# Reading a nanobody interface on a CHC2 zinc-finger domain, one question at a time

## The target and its site

What is the target? It is a zinc finger CHC2-type domain-containing protein from Xanthomonadales, and the chain used here may be one domain of it. Zinc fingers of this type are best known from bacterial primases, the enzymes that start new DNA strands.

Target sequence: MKASLPMNTRQAVASMRGLYGKPRRLPEHWRDRLPDPDAYYRARIPSLGKAHGNGWAQGRCPFHDDGTASLSVNLAHGGWKCFAGCGGGDLVGFHVRVSGLPFTDAVRDLLGVRA

What is the binder? It is a nanobody, a single antibody domain that reaches its target mainly through three loops, CDR1, CDR2 and CDR3. Residues are numbered sequentially along each chain.

Starting nanobody sequence: EVQLQASGGGLVQAGGSLRLSCAASGRTYSIYLMAWFRQAPGKEREFVTAIRRSDGSTSYTDSVKGRFTISRDNAKNTVYLEMNSLKPEDTAVYYCATTSIVTTKIPTNDEEYQYWGQGTQVTVSS

What does the site look like? On the target's helices lie Y40, A43, R44, F94, H95, R97, V98, S99, D109 and L110. Loops add P35, P46, P62, F63, H64, D65, G100, L101 and R114. The surface is mostly nonpolar, with charges such as R44 and D109 set into it.

How is a change judged? Structures and outcomes alike are computed by a predictive model; nothing here is measured in a laboratory. Each round applies its replacements to the working design, the best found so far.

## CDR2 and CDR3 against V98, A43 and R44

What happens in the first round, when the binder takes S54T in CDR2 and S100T in CDR3?

Result: The pair is predicted to be strongly damaging, so the starting sequence remains the working design. S54 sits against target V98, while the side chain of S100 hydrogen-bonds to the backbone of A43. With threonine at both positions, neither residue has a reliably predicted placement. Threonine keeps the hydroxyl but is bulkier, which may be too much for one or both spots; the round cannot say which.

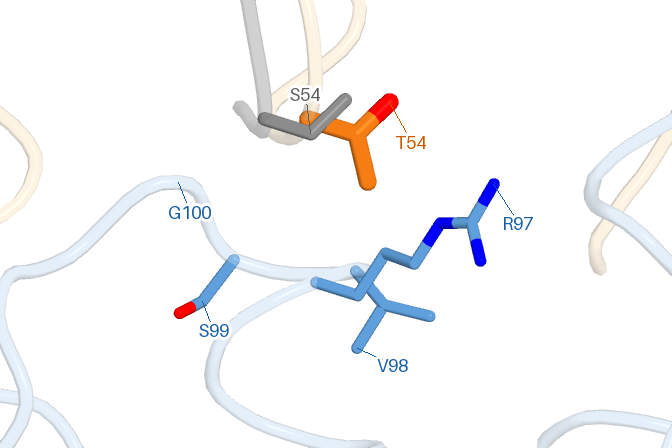
Close-up of S54T near target residues R97, V98, S99 and G100, with the old side chain gray, the new one orange and the target's residues blue. Each close-up shows one of several predicted models, with close polar atoms joined by dashes; the text goes by what most predictions agree on, which may be fewer bonds.

What do Y29R and Y32I in CDR1 do, together with V102D in CDR3?

Result: This trio is expected to be a much weaker binder, and the working design is unchanged. Y29 lies against P35, Y40, R44, H95, D109 and L110, and its backbone hydrogen-bonds to R44. Y32 rests on V98. V102 touches R44, P62 and V98 and pairs backbone to backbone with R44. The model finds no dependable placement for the three new residues. One likely problem is D102, which puts a charge where V102 met nonpolar P62 and V98, but the edits are not separated.

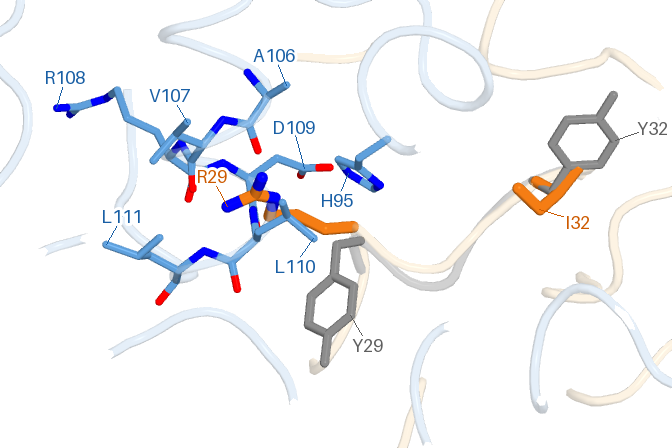
Close-up of Y29R and Y32I, laid onto the earlier design's pose, near target residues H95, A106, V107, R108, D109, L110 and L111.

## The surface around Y29

What if the tyrosine shrinks, with Y29T beside T28H?

Result: The variant is expected to be a weaker binder, a plain loss rather than a large one, and it is not carried forward. T29 keeps the backbone hydrogen bond to R44 and still meets H95 and D109, but contact with P35, Y40 and L110 is gone, as is the side-chain packing on R44. H28 touches D109 only lightly, as T28 did. Threonine is probably too small to cover the surface that tyrosine covers, though T28H may also contribute.

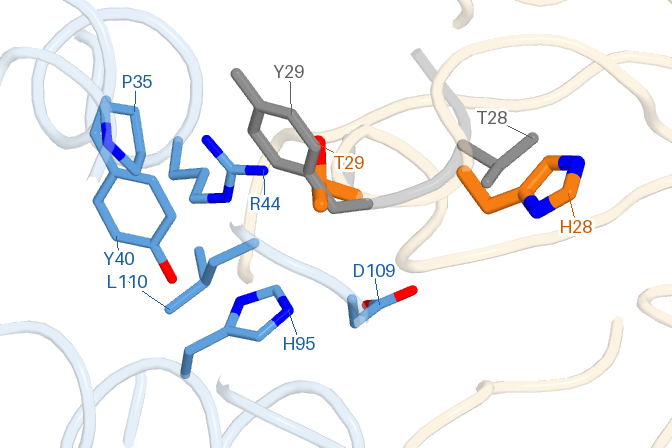
Close-up of Y29T and T28H near target residues P35, Y40, R44, H95, D109 and L110.

What does a long, charged side chain do here, in Y29K with T103A?

Result: A large loss is predicted, and the working design stands. Position 29 has the broad contacts already described, whereas T103, in CDR3, only grazes P62. Neither K29 nor A103 is placed with confidence. Lysine has length but no aromatic ring, so it may be a poor stand-in against Y40, P35 and L110. The part played by T103A is unknown.

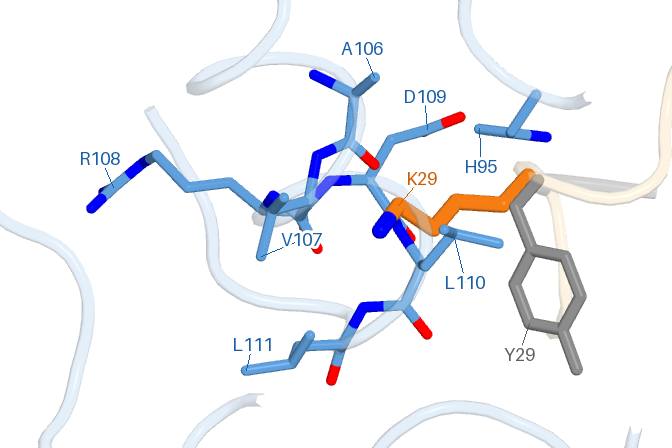
Close-up of Y29K, laid onto the earlier design's pose, near target residues H95, A106, V107, R108, D109, L110 and L111.

Can a nonpolar side chain without a ring serve, in Y29L combined with R53I and S54N in CDR2?

Result: The combination is predicted to be strongly damaging and is set aside. Besides the change at Y29, it alters R53, which packs on S99 and forms a salt bridge with D109, and S54, which rests on V98. None of the new residues settles into a trustworthy position. Isoleucine has no charge to offer D109, a plausible source of some of the loss, but leucine and asparagine remain suspects too.

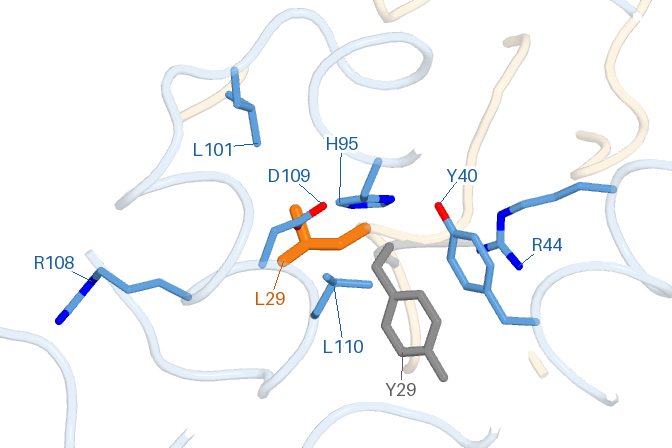
Close-up of Y29L near target residues Y40, R44, H95, L101, R108, D109 and L110.

And with no side chain at all, in Y29G, alongside I101L and T103L in CDR3?

Result: A much weaker binder is expected, and the working design does not move. I101 packs on P46, and T103 makes only its slight contact with P62. After the replacements, all three positions lack a confident placement. Glycine can supply none of tyrosine's side-chain contacts, which probably hurts, yet the two leucines could also matter.

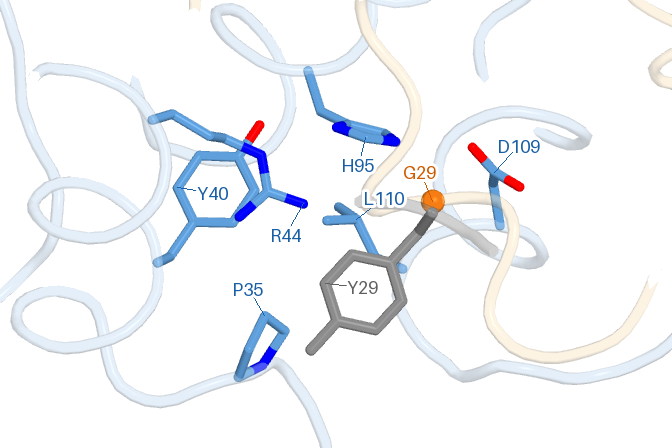
Close-up of Y29G near target residues P35, Y40, R44, H95, D109 and L110.

## Position 100 beside A43

What do L33I in CDR1, S57R in CDR2 and S100P in CDR3 do together?

Result: The trio is predicted to be advantageous, and it becomes the new working design. Positions 33 and 57 have no steady contact with the target before or after. At position 100, the serine side chain's hydrogen bond to the backbone of A43 gives way to proline packing on A43. That nonpolar contact may make up for the lost bond, but the contacts do not show which replacement brings the gain.

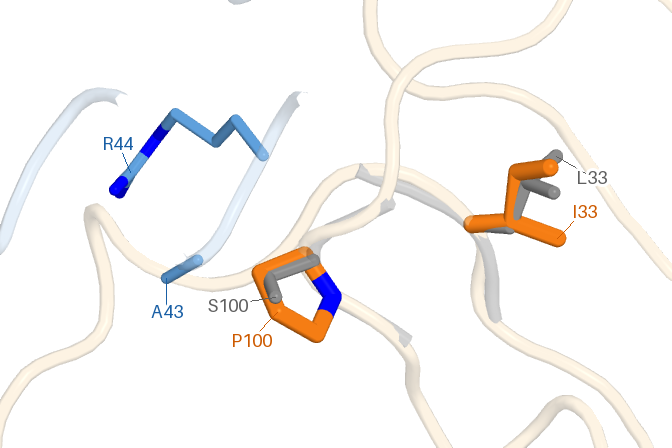
Close-up of S100P and L33I near target residues A43 and R44.

## CDR2 against V98, S99 and D109

How does the site respond to R53Y and S54K?

Result: This pair is expected to be a much weaker binder, so the working design is kept. R53 still bridges to D109 and packs on S99, and S54 still sits on V98. Y53 and K54 have no reliable predicted placement. The swap removes the positive charge facing D109 and puts one beside nonpolar V98, which may be unfavorable at both ends.

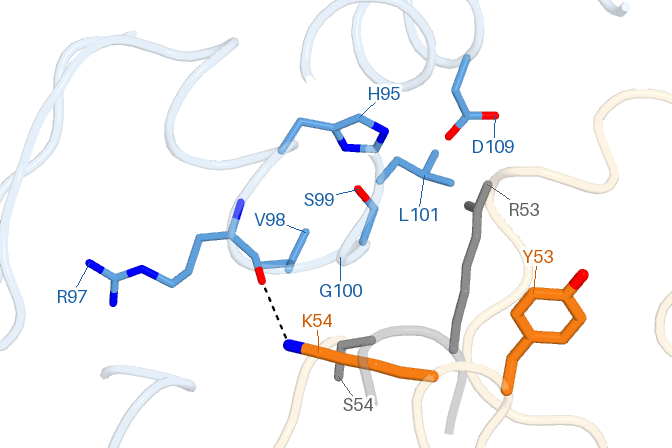
Close-up of S54K and R53Y near target residues H95, R97, V98, S99, G100, L101 and D109.

Does a large aromatic at position 54 help, in S54F with T28K?

Result: The two replacements are predicted to be strongly damaging and go no further. Yet F54 keeps contact with V98 and adds S99, and K28 brushes D109 much as T28 does. The contacts therefore do not explain the loss. Phenylalanine is far larger than serine and may disturb the fit, but that is only a guess.

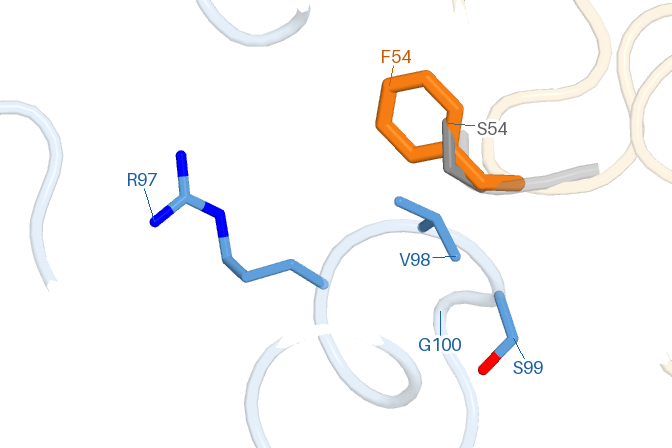
Close-up of S54F near target residues R97, V98, S99 and G100.

What follows from R53L, P100S and I101T?

Result: A large drop in binding is predicted, and the working design holds. The model gives no confident placement for L53, S100 or T101, which replace the D109 salt bridge, the packing on A43 and the packing on P46. Leucine cannot meet the charge of D109, and this may weigh heavily, though the round does not isolate it.

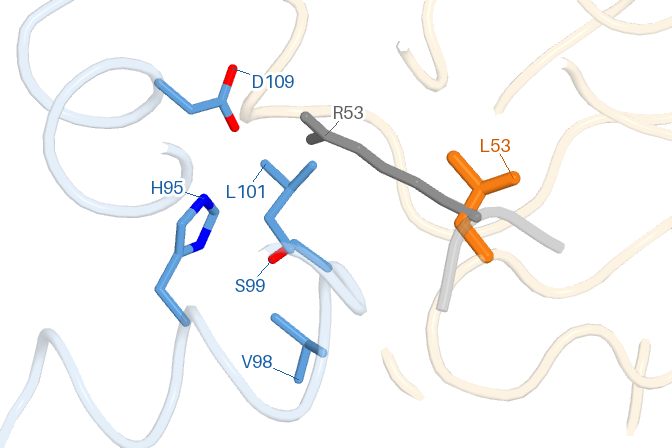
Close-up of R53L near target residues H95, V98, S99, L101 and D109.

## CDR1 and its neighbors along R44

Can another aromatic replace the tyrosine, in Y29W with Y32V and V102P?

Result: The variant is expected to bind much more weakly and is dropped. In the working design, Y29 covers P35, Y40, R44, D109 and L110, Y32 meets V98, and V102 pairs with the R44 backbone. None of these contacts can be confirmed for the new residues. Tryptophan keeps the aromaticity but is larger, while valine is much smaller than Y32, so the fit may suffer at either place.

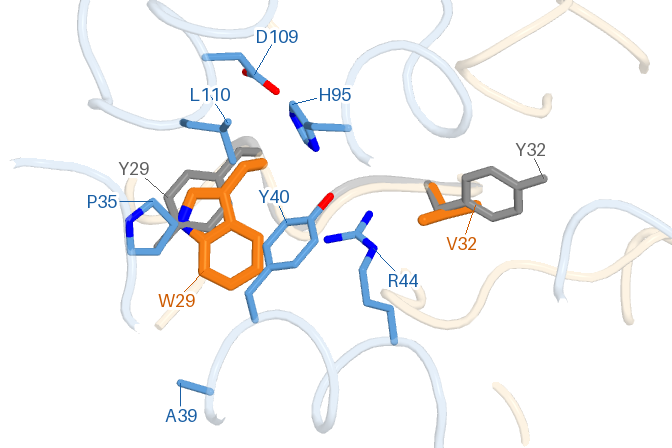
Close-up of Y29W and Y32V near target residues P35, A39, Y40, R44, H95, D109 and L110.

What do S30L in CDR1 and E111K in CDR3 do?

Result: They are predicted to be advantageous together, and the result is the new working design. S30 only skims R44, whereas the backbone of L30 hydrogen-bonds to it. The backbone of P100 gains a bond to R44 as well. K111, like E111, has no steady contact. The extra polar bonds may help, but the share owed to each replacement is unresolved.

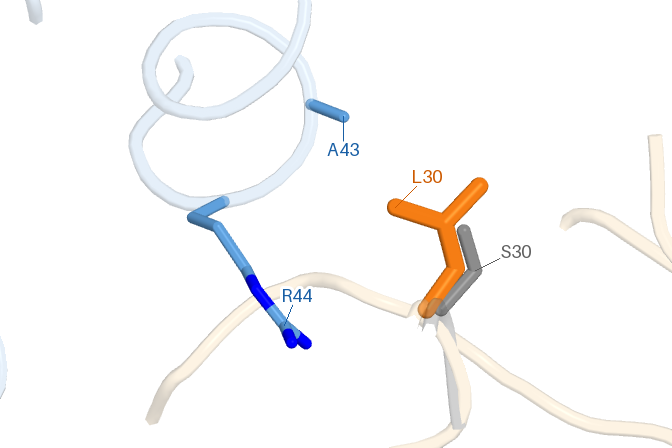
Close-up of S30L near target residues A43 and R44.

What if CDR1 takes I31H while CDR2 takes R53Q?

Result: The pair is predicted to be strongly damaging, and the working design is retained. Q53 still packs on S99 but loses the salt bridge with D109. H31 touches R44 as lightly as I31 does, and the backbone bond from L30 to R44 disappears. Glutamine is polar but uncharged, a likely handicap opposite D109, though I31H may share the blame.

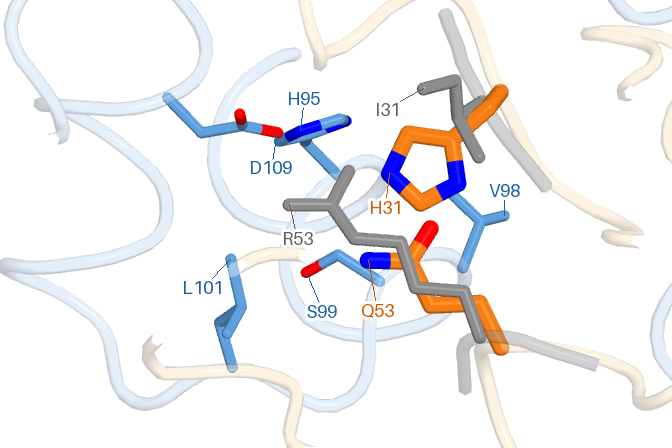
Close-up of R53Q and I31H near target residues H95, V98, S99, L101 and D109.

Does the shape of the nonpolar residue matter, in L30I with T103Q?

Result: These replacements are predicted to be tolerated, with no clear change, so the working design stays put. I30 keeps the backbone bond to R44 and packs on Y40, A43 and R44. Y29 regains contact with H95, while Q103 still only grazes P62. Leucine and isoleucine are alike in size and polarity, which may be why the added contacts bring no visible gain.

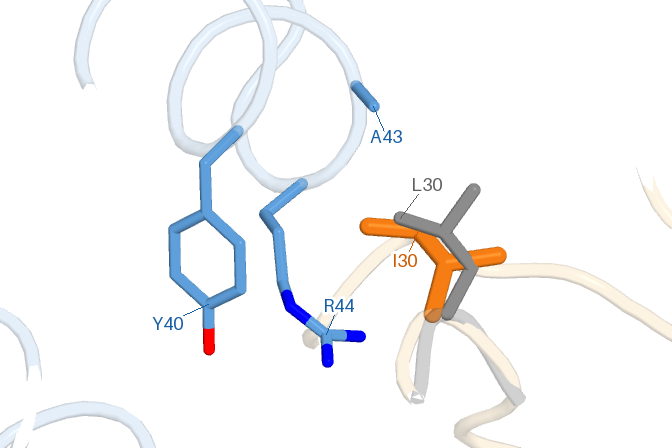
Close-up of L30I near target residues Y40, A43 and R44.

What happens when R57S and P100S restore the starting residues at those positions?

Result: The change is expected to be neutral, and the working design is not replaced. S100 regains its side-chain bond to the backbone of A43 while still packing there, and its own backbone stays bonded to R44. S57, like R57, has no steady contact. Polar serine and nonpolar proline each seem able to satisfy A43.

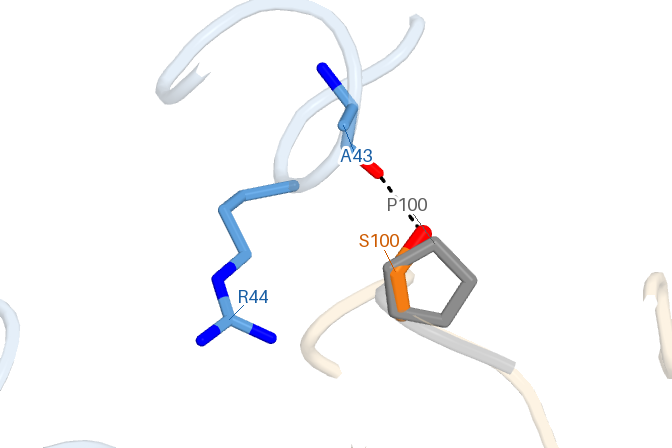
Close-up of P100S near target residues A43 and R44.

## CDR3 between P46 and V98

What do L30E in CDR1 and I101D and V102F in CDR3 do?

Result: A much weaker binder is expected, and the working design is unchanged. F102 keeps the old contacts of V102 and adds I45 and F94, D101 still packs on P46, and T28 gains a hydrogen bond to D109. Against that, E30 loses its backbone bond to R44 and T104 loses H64. Placing acidic D101 against nonpolar P46 may also cost binding, but the three effects cannot be separated.

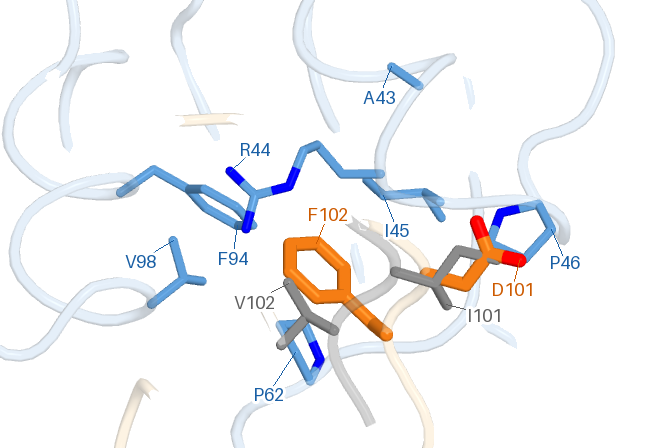
Close-up of V102F and I101D near target residues A43, R44, I45, P46, P62, F94 and V98.

## The best design and its whole interface

Which design is best overall? It is the working design set by S30L with E111K, which also carries L33I, S57R and S100P. It is predicted to be a far stronger binder than the start.

Best nanobody sequence: EVQLQASGGGLVQAGGSLRLSCAASGRTYLIYIMAWFRQAPGKEREFVTAIRRSDGRTSYTDSVKGRFTISRDNAKNTVYLEMNSLKPEDTAVYYCATTPIVTTKIPTNDKEYQYWGQGTQVTVSS

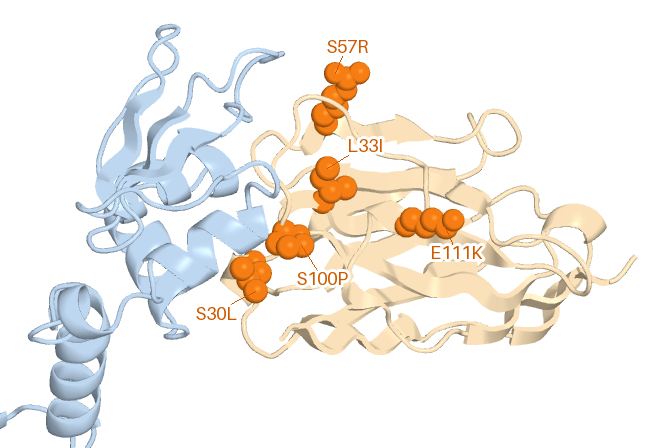
The whole final complex, with the target pale blue, the binder pale orange and the side chains that differ from the start shown as orange spheres.

## What this target wants from a binder

Which positions carry the interface? The predictions favor tyrosine at 29, spread over P35, Y40, D109 and L110. Every substitute tried there scores worse, always in company, and the smaller loss with threonine came when the backbone bond to R44 survived. They also favor arginine at 53, facing D109: each uncharged substitute appears in a strongly damaging combination.

What should sit around them? A small serine at 54 suits V98, since threonine, asparagine, lysine and phenylalanine all appear in poor combinations. Y32 on V98, I101 on P46 and V102 against P62, V98 and the R44 backbone are best kept, though no round tests any of them alone. At 30, leucine or isoleucine works, with the backbone bonded to R44. At 100, serine and proline look interchangeable.

What should be avoided? The predictions warn against giving up the positive charge opposite D109, trimming the tyrosine at 29 and putting charges against the nonpolar patches. They also show that more contacts do not guarantee stronger predicted binding.